Target, a bacterial IstB-like ATP-binding domain-containing protein: MKFELKKDLIKHELGDFARLIESQEGDLKLSELSFDEHLEYLLEALVSERENRLINRLIKGANFKYPMASIESLDFDARQIKKNTLLNLATMGFVKNATNLIITGPTGAGKTYLSCALGIEACKQTYRVCYIRMPDLMRNFENHRDDLRELTKYRKK

Starting nanobody: QVQLQESGGGLVQAGGSLRLSCAASGNTSSILSMGWYRQAPGKEREFVAGIMYDLTSYADSVKGRFTISRDNAKNTVYLQMNSLKPEDTAVYYCAASVSRNLRRYWGQGTQVTVSS

Predicted starting complex, target first:
């Protein structure tokens, strides 16, 4: 890539695009593509990287207790939760319908992990999420509680 | 469209160390996070460690002993396993998550055996 072109891309907030272009120079498989096909490949990579940076920012900003929690890794039998119910919740239909979700169960039943897993799925769908422990929330109004219910706040845009 | 290749498994004595590697290829720009899972005989696959940009997470059973790290230039993640115990014996799988897919991509697994 020409030095002046790279400088112009960086100046216009396309430094990530410049890096993608340079990383693919000399790739013989990509050299068989038409210009339009190659451009589509580069744009898809750029969009994916930009979306992943947004999702990472949303997950970090939410301050989840379990920031790598996933629905796939849950032991459904041990947690007495139906798999189909969780997969339906992962579509975020309850967020789109502005429906509150309440998760109940004894201490140690994995409520916090499940709440984080659902919150992370919401972030992956580009929702802004706020994870707040009940004691921290009560400190903002009154004083504390240890029993954390799922408190998934989805920023309206 | 993402392929994962693990390496570095083997036999090690208790208290020893081992380093696993997982190289990603294909559409690596779509990868949101990478991590390690393990499955002992007769048990379900369980989370070990994960990394997303500079964010890391560990299972309680390995905290302080295992360290996950990433080389972005090589699209490779590493699992440094120290103070190994016989209960760490398992097949270790590399996994990758992408932003637009609920499914994970998995490697073929690498055997880690810790002898007494």
């Amino acid at each position: 890539m020409k030095f002046e072109l790279k400088k112009d891309l960086i100046k216009h907030e396309l430094g990530d695009f410049a890096r993608l272009i340079e990383s693919q120079e000399g790739d013989l498989k990509l050299s068989e593509l038409s210009f339009d096909e190659h451009l589509e490949y580069l744009l898809e990579a750029l969009v994916s990287e930009r979306e992943n940076r947004l999702i990472n920012r949303l997950i970090k900003g939410a301050n989840f207790k379990y920031p790598m929690a996933s629905i796939e890794s849950l032991d459904f039998d041990a947690r007495q939760i139906k798999k189909n119910t969780l997969l339906n919740l992962a579509t975020m239909g309850f967020v789109k319908n502005a429906t509150n979700l309440i998760i109940t169960g004894p201490t140690g039943a994995g409520k916090t992990y499940l709440s984080c897993a659902l919150g992370i799925e919401a972030c992956k769908q580009t929702y802004r999420v706020c994870y707040i422990r009940m004691p921290d929330l009560m400190r903002n109004f009154e004083n504390h509680r240890d029993d954390l219910r799922e408190l998934t706040k989805y920023r309206k845009k | 469209q993402v392929q994962l290749q693990e390496s570095g498994g083997g036999l090690v004595q208790a208290g020893g160390s081992l380093r696993l590697s997982c190289a990603a290829s294909g559409n690596t720009s779509s990868i949101l996070s990478m991590g390690w899972y393990r499955q002992a005989p007769g048990k379900e696959r369980e989370f070990v460690a994960g990394i997303m940009y500079d964010l890391t997470s560990y299972a309680d059973s390995v905290k302080g002993r295992f360290t996950i790290s990433r080389d972005n230039a090589k699209n490779t993640v590493y699992l440094q396993m120290n103070s190994l115990k016989p209960e760490d014996t398992a097949v270790y799988y590399c996994a990758a998550s992408v932003s637009r897919n609920l499914r994970r991509y998995w490697g073929q697994g690498t055997q880690v055996t810790v002898s007494s």

The site is largely helical. One target helix presents A45, E51, N52, R53, I55, N56, I59 and K60. It leads into a stretch carrying P67, M68, S70, E72 and D75, and another helix contributes E121 and K124. At the start, the nanobody's CDR1 sits around target N52, CDR2 spans R53 to M68, and CDR3 reaches E51, N52, S70, E72 and E121.

All structures and binding effects here are computed, not measured. Residues are numbered sequentially along each chain, without an antibody numbering scheme.

## Candidate 1: position 99

Should S99->G be adopted, the target is predicted to be held about as tightly as before. Binder S99, in CDR3, forms a hydrogen bond with target N52. Glycine gives that up and only grazes target N52, I55 and K124. The hydroxyl therefore seems to contribute little on balance, perhaps because CDR1 also bonds to N52. The starting design remains the running best.

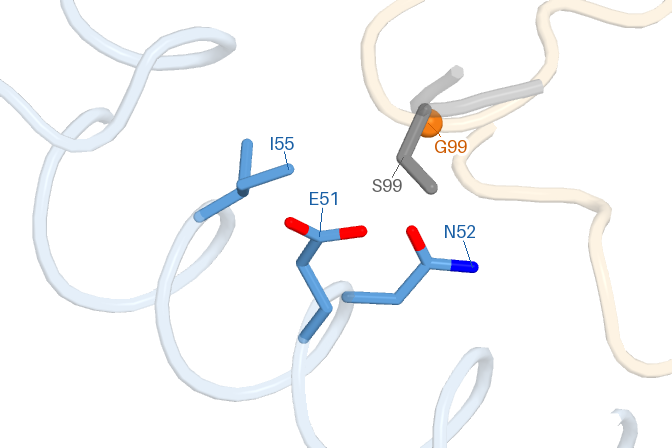
S99->G beside target E51, N52 and I55, with the old side chain in gray, the new one in orange and target residues in blue. Only one of the repeated predictions is pictured each time, with dashes for its possible hydrogen bonds; the discussion ignores those that don't recur across predictions.

## Candidate 2: position 55

Under L55->G, the predicted affinity of this binder moves downward. Binder L55, in CDR2, lies against P67 and M68 in a target loop. The variant has no reliable placement, so its contacts are unknown, but glycine has no side chain to cover that nonpolar patch, which probably explains the loss. L55 stays.

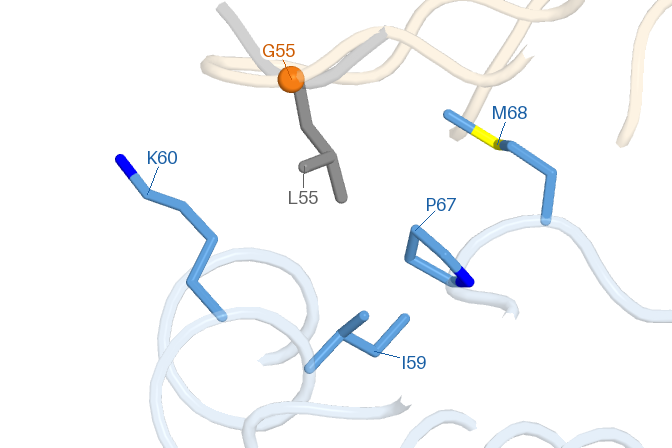
L55->G near target I59, K60, P67 and M68, with the variant laid onto the earlier design's pose.

## Candidate 3: position 99

As a result of S99->L, computed affinity decreases sharply. A small residue bonded to target N52 becomes a branched, nonpolar one, and no dependable complex emerges. Since glycine also lacks the hydroxyl and is tolerated, leucine's bulk beside the target helix is the likelier problem. The change is dropped.

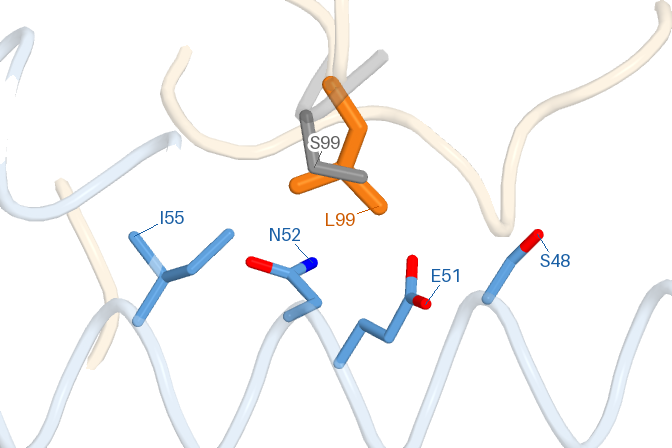
S99->L with target S48, E51, N52 and I55.

## Candidate 4: positions 32 and 104

For the variant combining L32->D and R104->Y, predicted affinity relative to the running best falls steeply. Binder L32, in CDR1, rests on target N52, I55 and K124. Binder R104, in CDR3, has a hydrogen bond to target S70 and a salt bridge to E72.

The variant's position on the target is uncertain. A carboxylate against I55 could be costly, and tyrosine cannot keep the salt bridge, but this pair does not separate the effects. Neither change is kept.

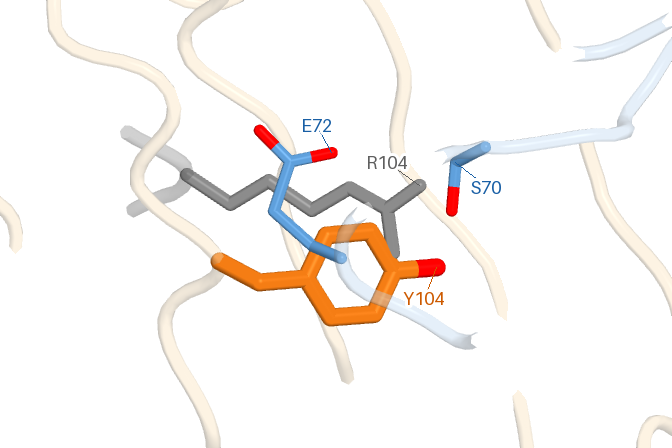
R104->Y with target S70 and E72.

## Candidate 5: positions 31 and 51

Should I31->Y and I51->Y be adopted together, the target is expected to be held far more weakly. Binder I31, in CDR1, bonds to target N52 through its backbone, while binder I51, in CDR2, only brushes target M68. Neither side chain does much at the interface, and the variant cannot be placed with confidence, so contacts leave the loss unexplained. The larger rings may disturb the shape of the loops. Both isoleucines stay.

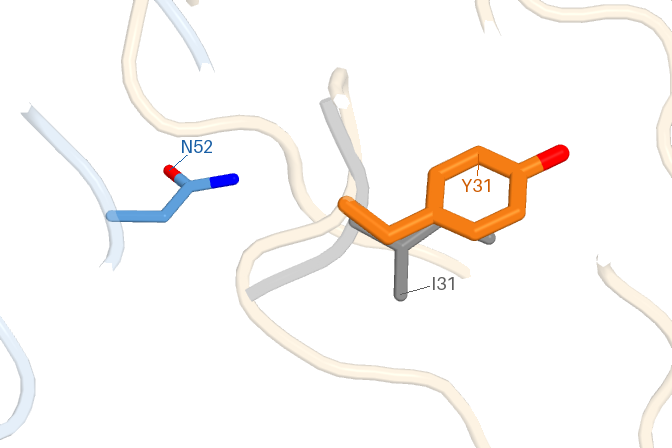
I31->Y beside target N52.

## Candidate 6: position 104

Under R104->L, modelled affinity moves upward. The binder loses arginine's hydrogen bond to target S70 and its salt bridge to E72. Leucine instead nestles against both residues, with a backbone hydrogen bond to E72. The framework also engages: binder Y37 meets target S73, and binder E44 contacts target D75 and forms a salt bridge with R79.

A shorter side chain plausibly lets this face of the nanobody settle closer, which may be worth more than the original charge pair. R104->L is carried forward in the new running best.

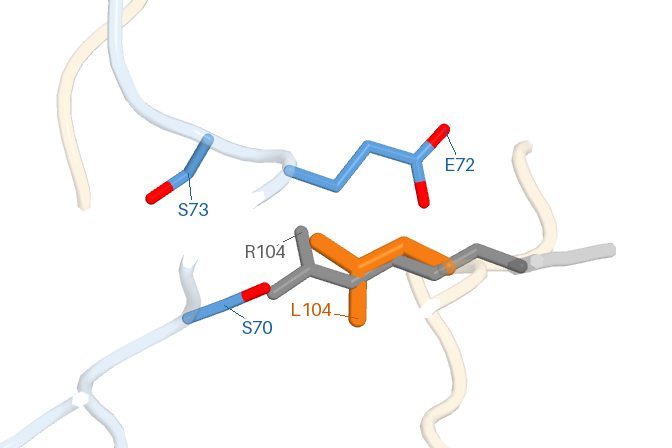
R104->L with target S70, E72 and S73.

## Candidate 7: position 53

As a result of Y53->D, predicted affinity holds at about the same level. The ring of binder Y53, in CDR2, lies along target N52, R53 and N56. Aspartate leaves those residues and forms a salt bridge with target K60. The new charge pair appears to offset the lost surface contact, so this position can work in quite different ways. With no clear gain, Y53 stays.

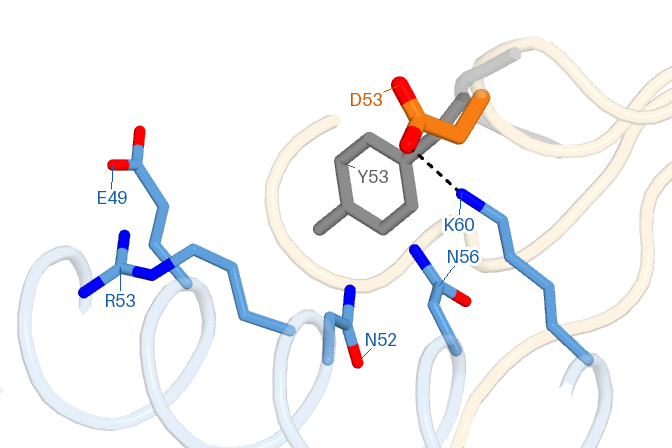
Y53->D with target E49, N52, R53, N56 and K60.

## Candidate 8: position 55

For the L55->M variant, computed affinity relative to the running best stays roughly level. In the running best, binder L55 touches target K60, P67 and M68; methionine keeps K60 and P67 but leaves M68. Binder Y53 gains hydrogen bonds to the backbone of target E49 and R53, while binder E44 and S57 lose touch with target D75 and P67, respectively.

Taken with the glycine result, this suggests that position 55 needs nonpolar bulk but allows some variation in shape. Leucine is retained.

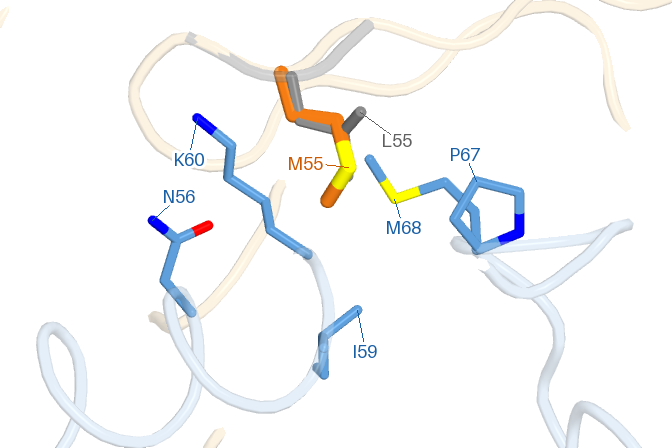
L55->M with target N56, I59, K60, P67 and M68.

## Candidate 9: position 30

Should S30->M be adopted, the target is predicted to be held about equally tightly. Binder S30, in CDR1, has a backbone hydrogen bond to target N52, whereas methionine merely skims target S48 and N52. The salt bridge between binder E44 and target R79 also disappears. Neither lost interaction seems essential, and the longer side chain finds little to hold. The running best is unchanged.

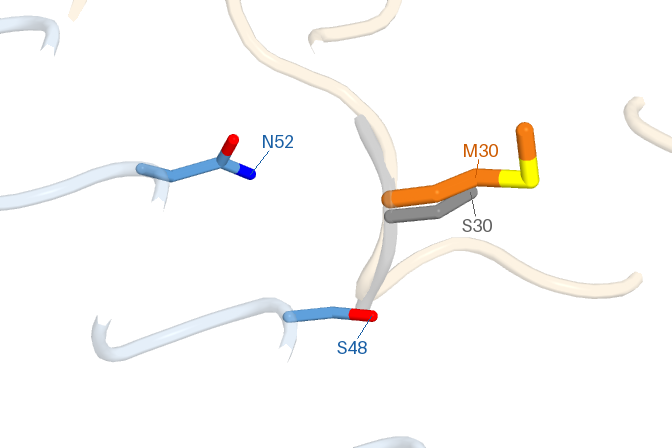
S30->M near target S48 and N52.

## Candidate 10: position 32

Under L32->K, the expected affinity moves far downward. Leucine's contacts with target N52, I55 and K124 vanish as the nanobody takes a different pose, in which the lysine forms salt bridges with target E40 and E44. A positive charge probably fits poorly between the nonpolar I55 and the like-charged K124. The new salt bridges belong to another binding mode and evidently do not compensate. L32 stays.

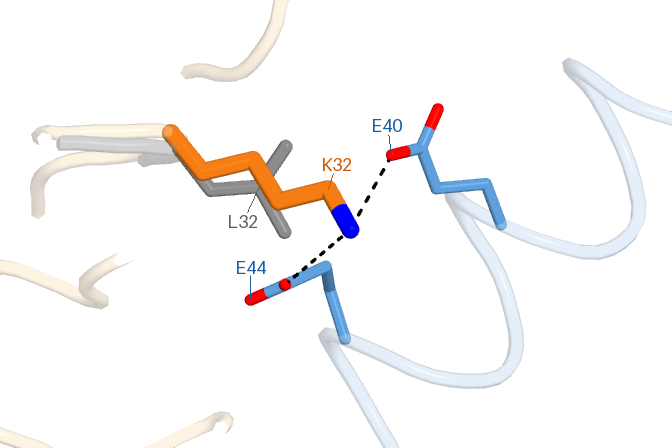
L32->K with target E40 and E44, with the old binder laid onto the new pose.

## Candidate 11: position 32

As a result of L32->T, predicted affinity decreases greatly, and the nanobody has no well-defined position on the target. Threonine is uncharged, so charge alone cannot account for the sensitivity of this position. It is shorter and more polar than leucine and branches nearer the backbone, so it probably cannot reproduce the fit against target N52 and I55. The change is set aside.

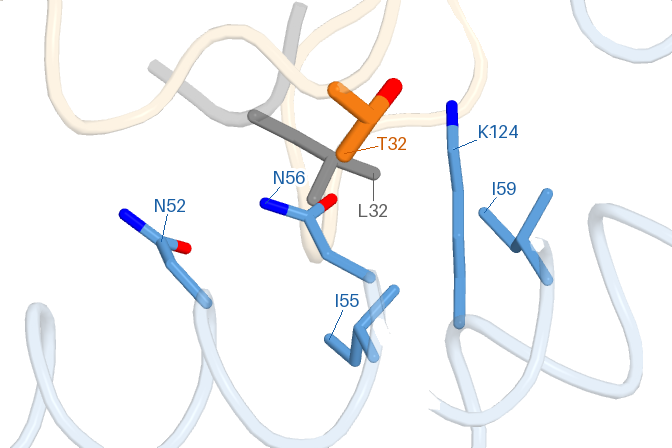
L32->T with target N52, I55, N56, I59 and K124.

## Candidate 12: positions 99 and 102

For the variant with S99->L and L102->F, modelled affinity relative to the running best falls. Binder L99 presses against target S48, E51 and N52 in place of serine's hydrogen bond. Binder F102, also in CDR3, contacts target L87 and abandons leucine's seat on A90 and E121.

Binder S97 gains a hydrogen bond to target K124, but binder R103 approaches the like-charged target K83. The links from binder S30 to target N52 and from binder E44 to target R79 are lost. The larger residues seem to shift CDR3. S99->L is suspect from candidate 3, while the effect of L102->F is unresolved. Neither is carried forward.

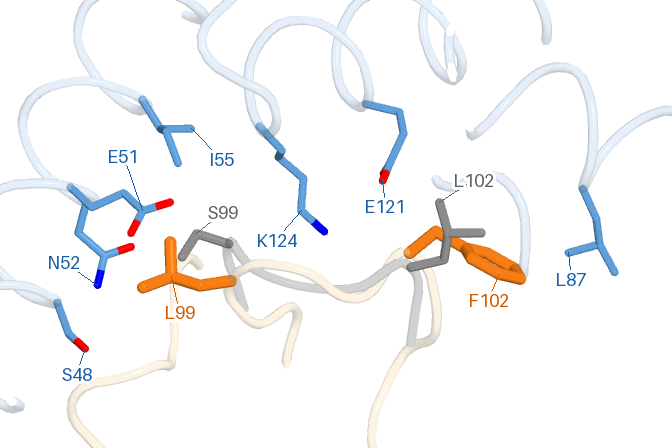
S99->L and L102->F with target S48, E51, N52, I55, L87, E121 and K124.

## Candidate 13: positions 53 and 57

Should Y53->T and S57->L be adopted, the predicted hold on the target will be much weaker. In CDR2, binder Y53 covers target N52, R53 and N56, and binder S57 sits against target P67. No trustworthy pose is available for the variant. Threonine offers neither tyrosine's broad surface nor aspartate's charge, and leucine may crowd P67, so either could be responsible. Both changes are dropped.

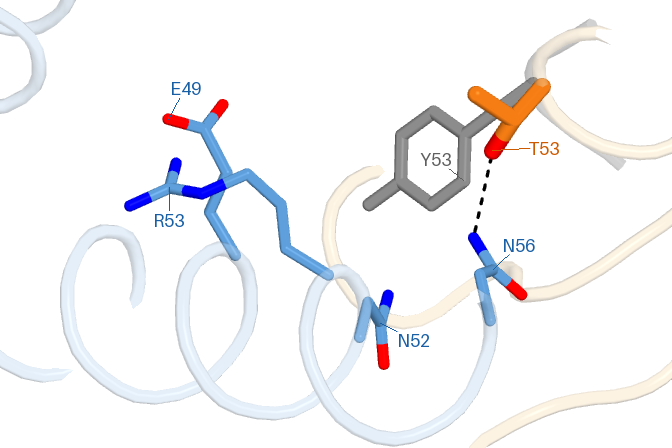
Y53->T with target E49, N52, R53 and N56.

## Candidate 14: positions 99 and 101

Under S99->G and N101->G together, computed affinity moves upward. Binder G99 again gives up the hydrogen bond to target N52 and makes only glancing contact. Binder G101 keeps the backbone hydrogen bond that asparagine makes to target K124. Binder L32 loses contact with K124, and the salt bridge from binder E44 to target R79 goes.

These contacts do not explain the gain. Glycines may let CDR3 adopt a less strained backbone shape. S99->G alone makes little difference in the starting design, which points to N101->G or the combination, but N101->G is never tested alone. Both changes join R104->L in the running best.

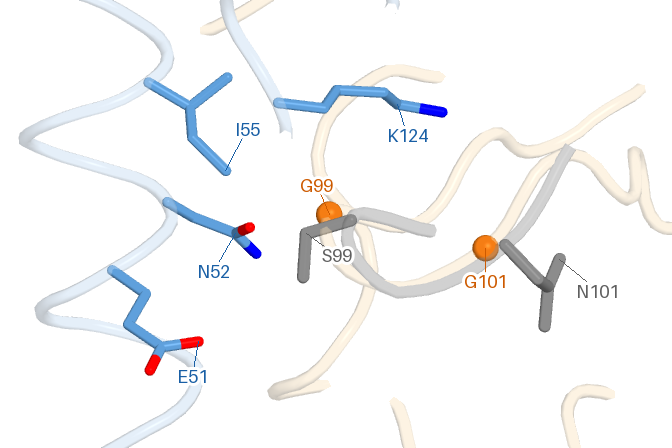
S99->G and N101->G with target E51, N52, I55 and K124.

## Candidate 15: positions 101 and 102

As a result of G101->K and L102->K, expected affinity decreases sharply. The local contacts look reasonable: binder K101 keeps the backbone bond to target K124, and binder K102 remains against target A90 and E121, adding a salt bridge to the latter. Binder R100 also gains close contact with target E51.

However, binder S29 loses its hydrogen bonds to target E49 and N52, and binder V98 loses its backbone bond to K124. Partly burying a lysine, or removing glycine's freedom, may cost more than the salt bridge returns. The running best keeps G101 and L102.

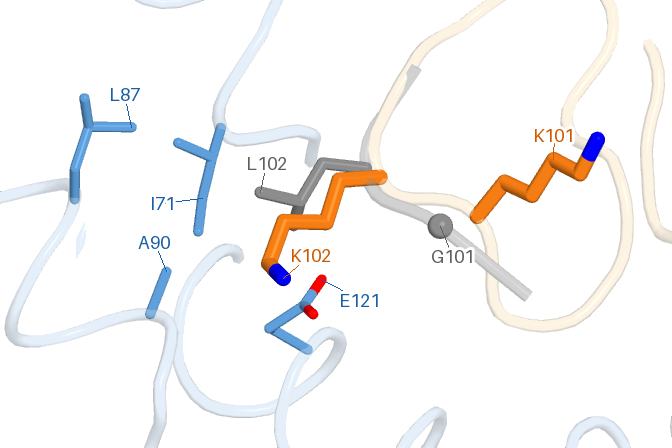
G101->K and L102->K with target I71, L87, A90 and E121.

## Candidate 16: positions 32 and 54

For the variant with L32->E and D54->Y, predicted affinity relative to the running best falls a long way. Binder L32 rests on target N52 and I55, and binder D54, in CDR2, forms a salt bridge with target K60. The variant's binding mode is unresolved. A charge at position 32 could suffice, given the lysine result, so the value of the D54 salt bridge remains unknown. Neither change is kept.

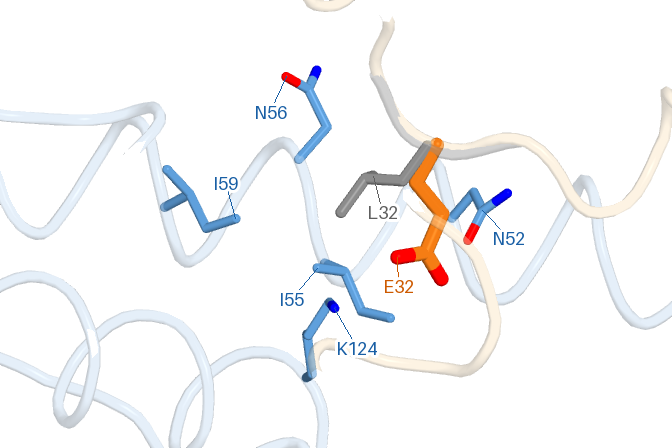
L32->E near target N52, I55, N56, I59 and K124, with the variant laid onto the earlier design's pose.

## Candidate 17: positions 32 and 55

Should L32->F and L55->I be adopted, the target is predicted to be held far more weakly. Binder F32 extends beyond target N52 and I55 to reach N56, I59 and K124. Binder I55 touches target K60 and P67 but loses leucine's contact with M68. Meanwhile, binder S29 loses its hydrogen bonds to target E49 and N52, and binder M52 leaves target N56.

The ring may wedge neighbouring residues away from the helix despite touching more of it, although isoleucine's different branching could also contribute. Both leucines stay.

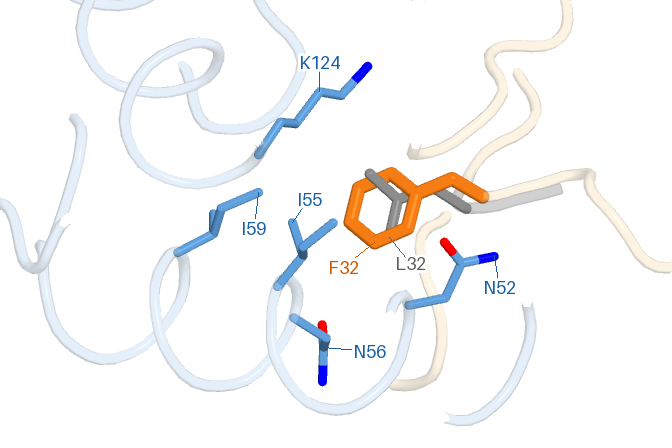
L32->F with target N52, I55, N56, I59 and K124.

## The resulting design

The best design overall is candidate 14, which carries S99->G, N101->G and R104->L. Its predicted binding is much stronger than that of the start, and its interface is modelled with confidence.

Final nanobody: QVQLQESGGGLVQAGGSLRLSCAASGNTSSILSMGWYRQAPGKEREFVAGIMYDLTSYADSVKGRFTISRDNAKNTVYLQMNSLKPEDTAVYYCAASVGRGLRLYWGQGTQVTVSS

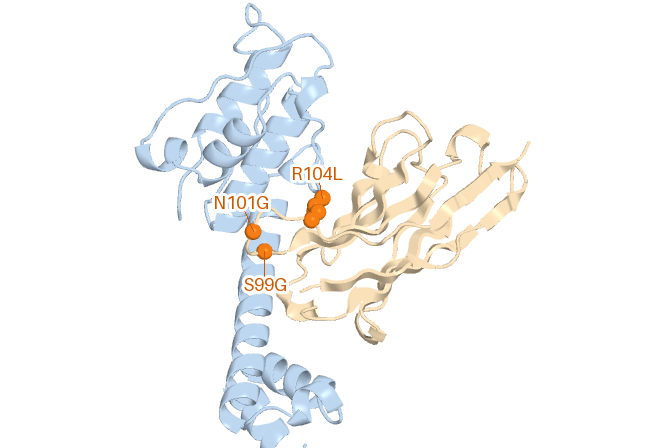
The whole final complex, with the target in pale blue, the binder in pale orange and the side chains that differ from the start as orange spheres.

## What this target wants

The predictions favor a CDR1 whose backbone, at S29 to I31, bonds to target N52, with leucine at position 32 against target N52 and I55. Every variant replacing that leucine has much lower predicted affinity, although only lysine and threonine are tested alone.

In CDR2, they favor leucine or methionine over glycine at position 55, beside target P67, with binder M52 and framework F47 covering target M68. Position 53 accepts either tyrosine along the helix or aspartate paired with target K60. Binder D54 also pairs with K60 in the final model.

In CDR3, they favor a small residue at 99, best as glycine together with G101, leaving the backbone to bond with target K124. Binder R100 pairs with target E51, L102 sits on target A90 and E121, and leucine is preferred to arginine at 104, against target S70 and E72.

The predictions argue against charge or a short polar side chain at 32, leucine at 99, and paired lysines at 101 and 102. On this target, an added salt bridge or a larger side chain is a poor trade when it comes with the loss of the existing fit around N52.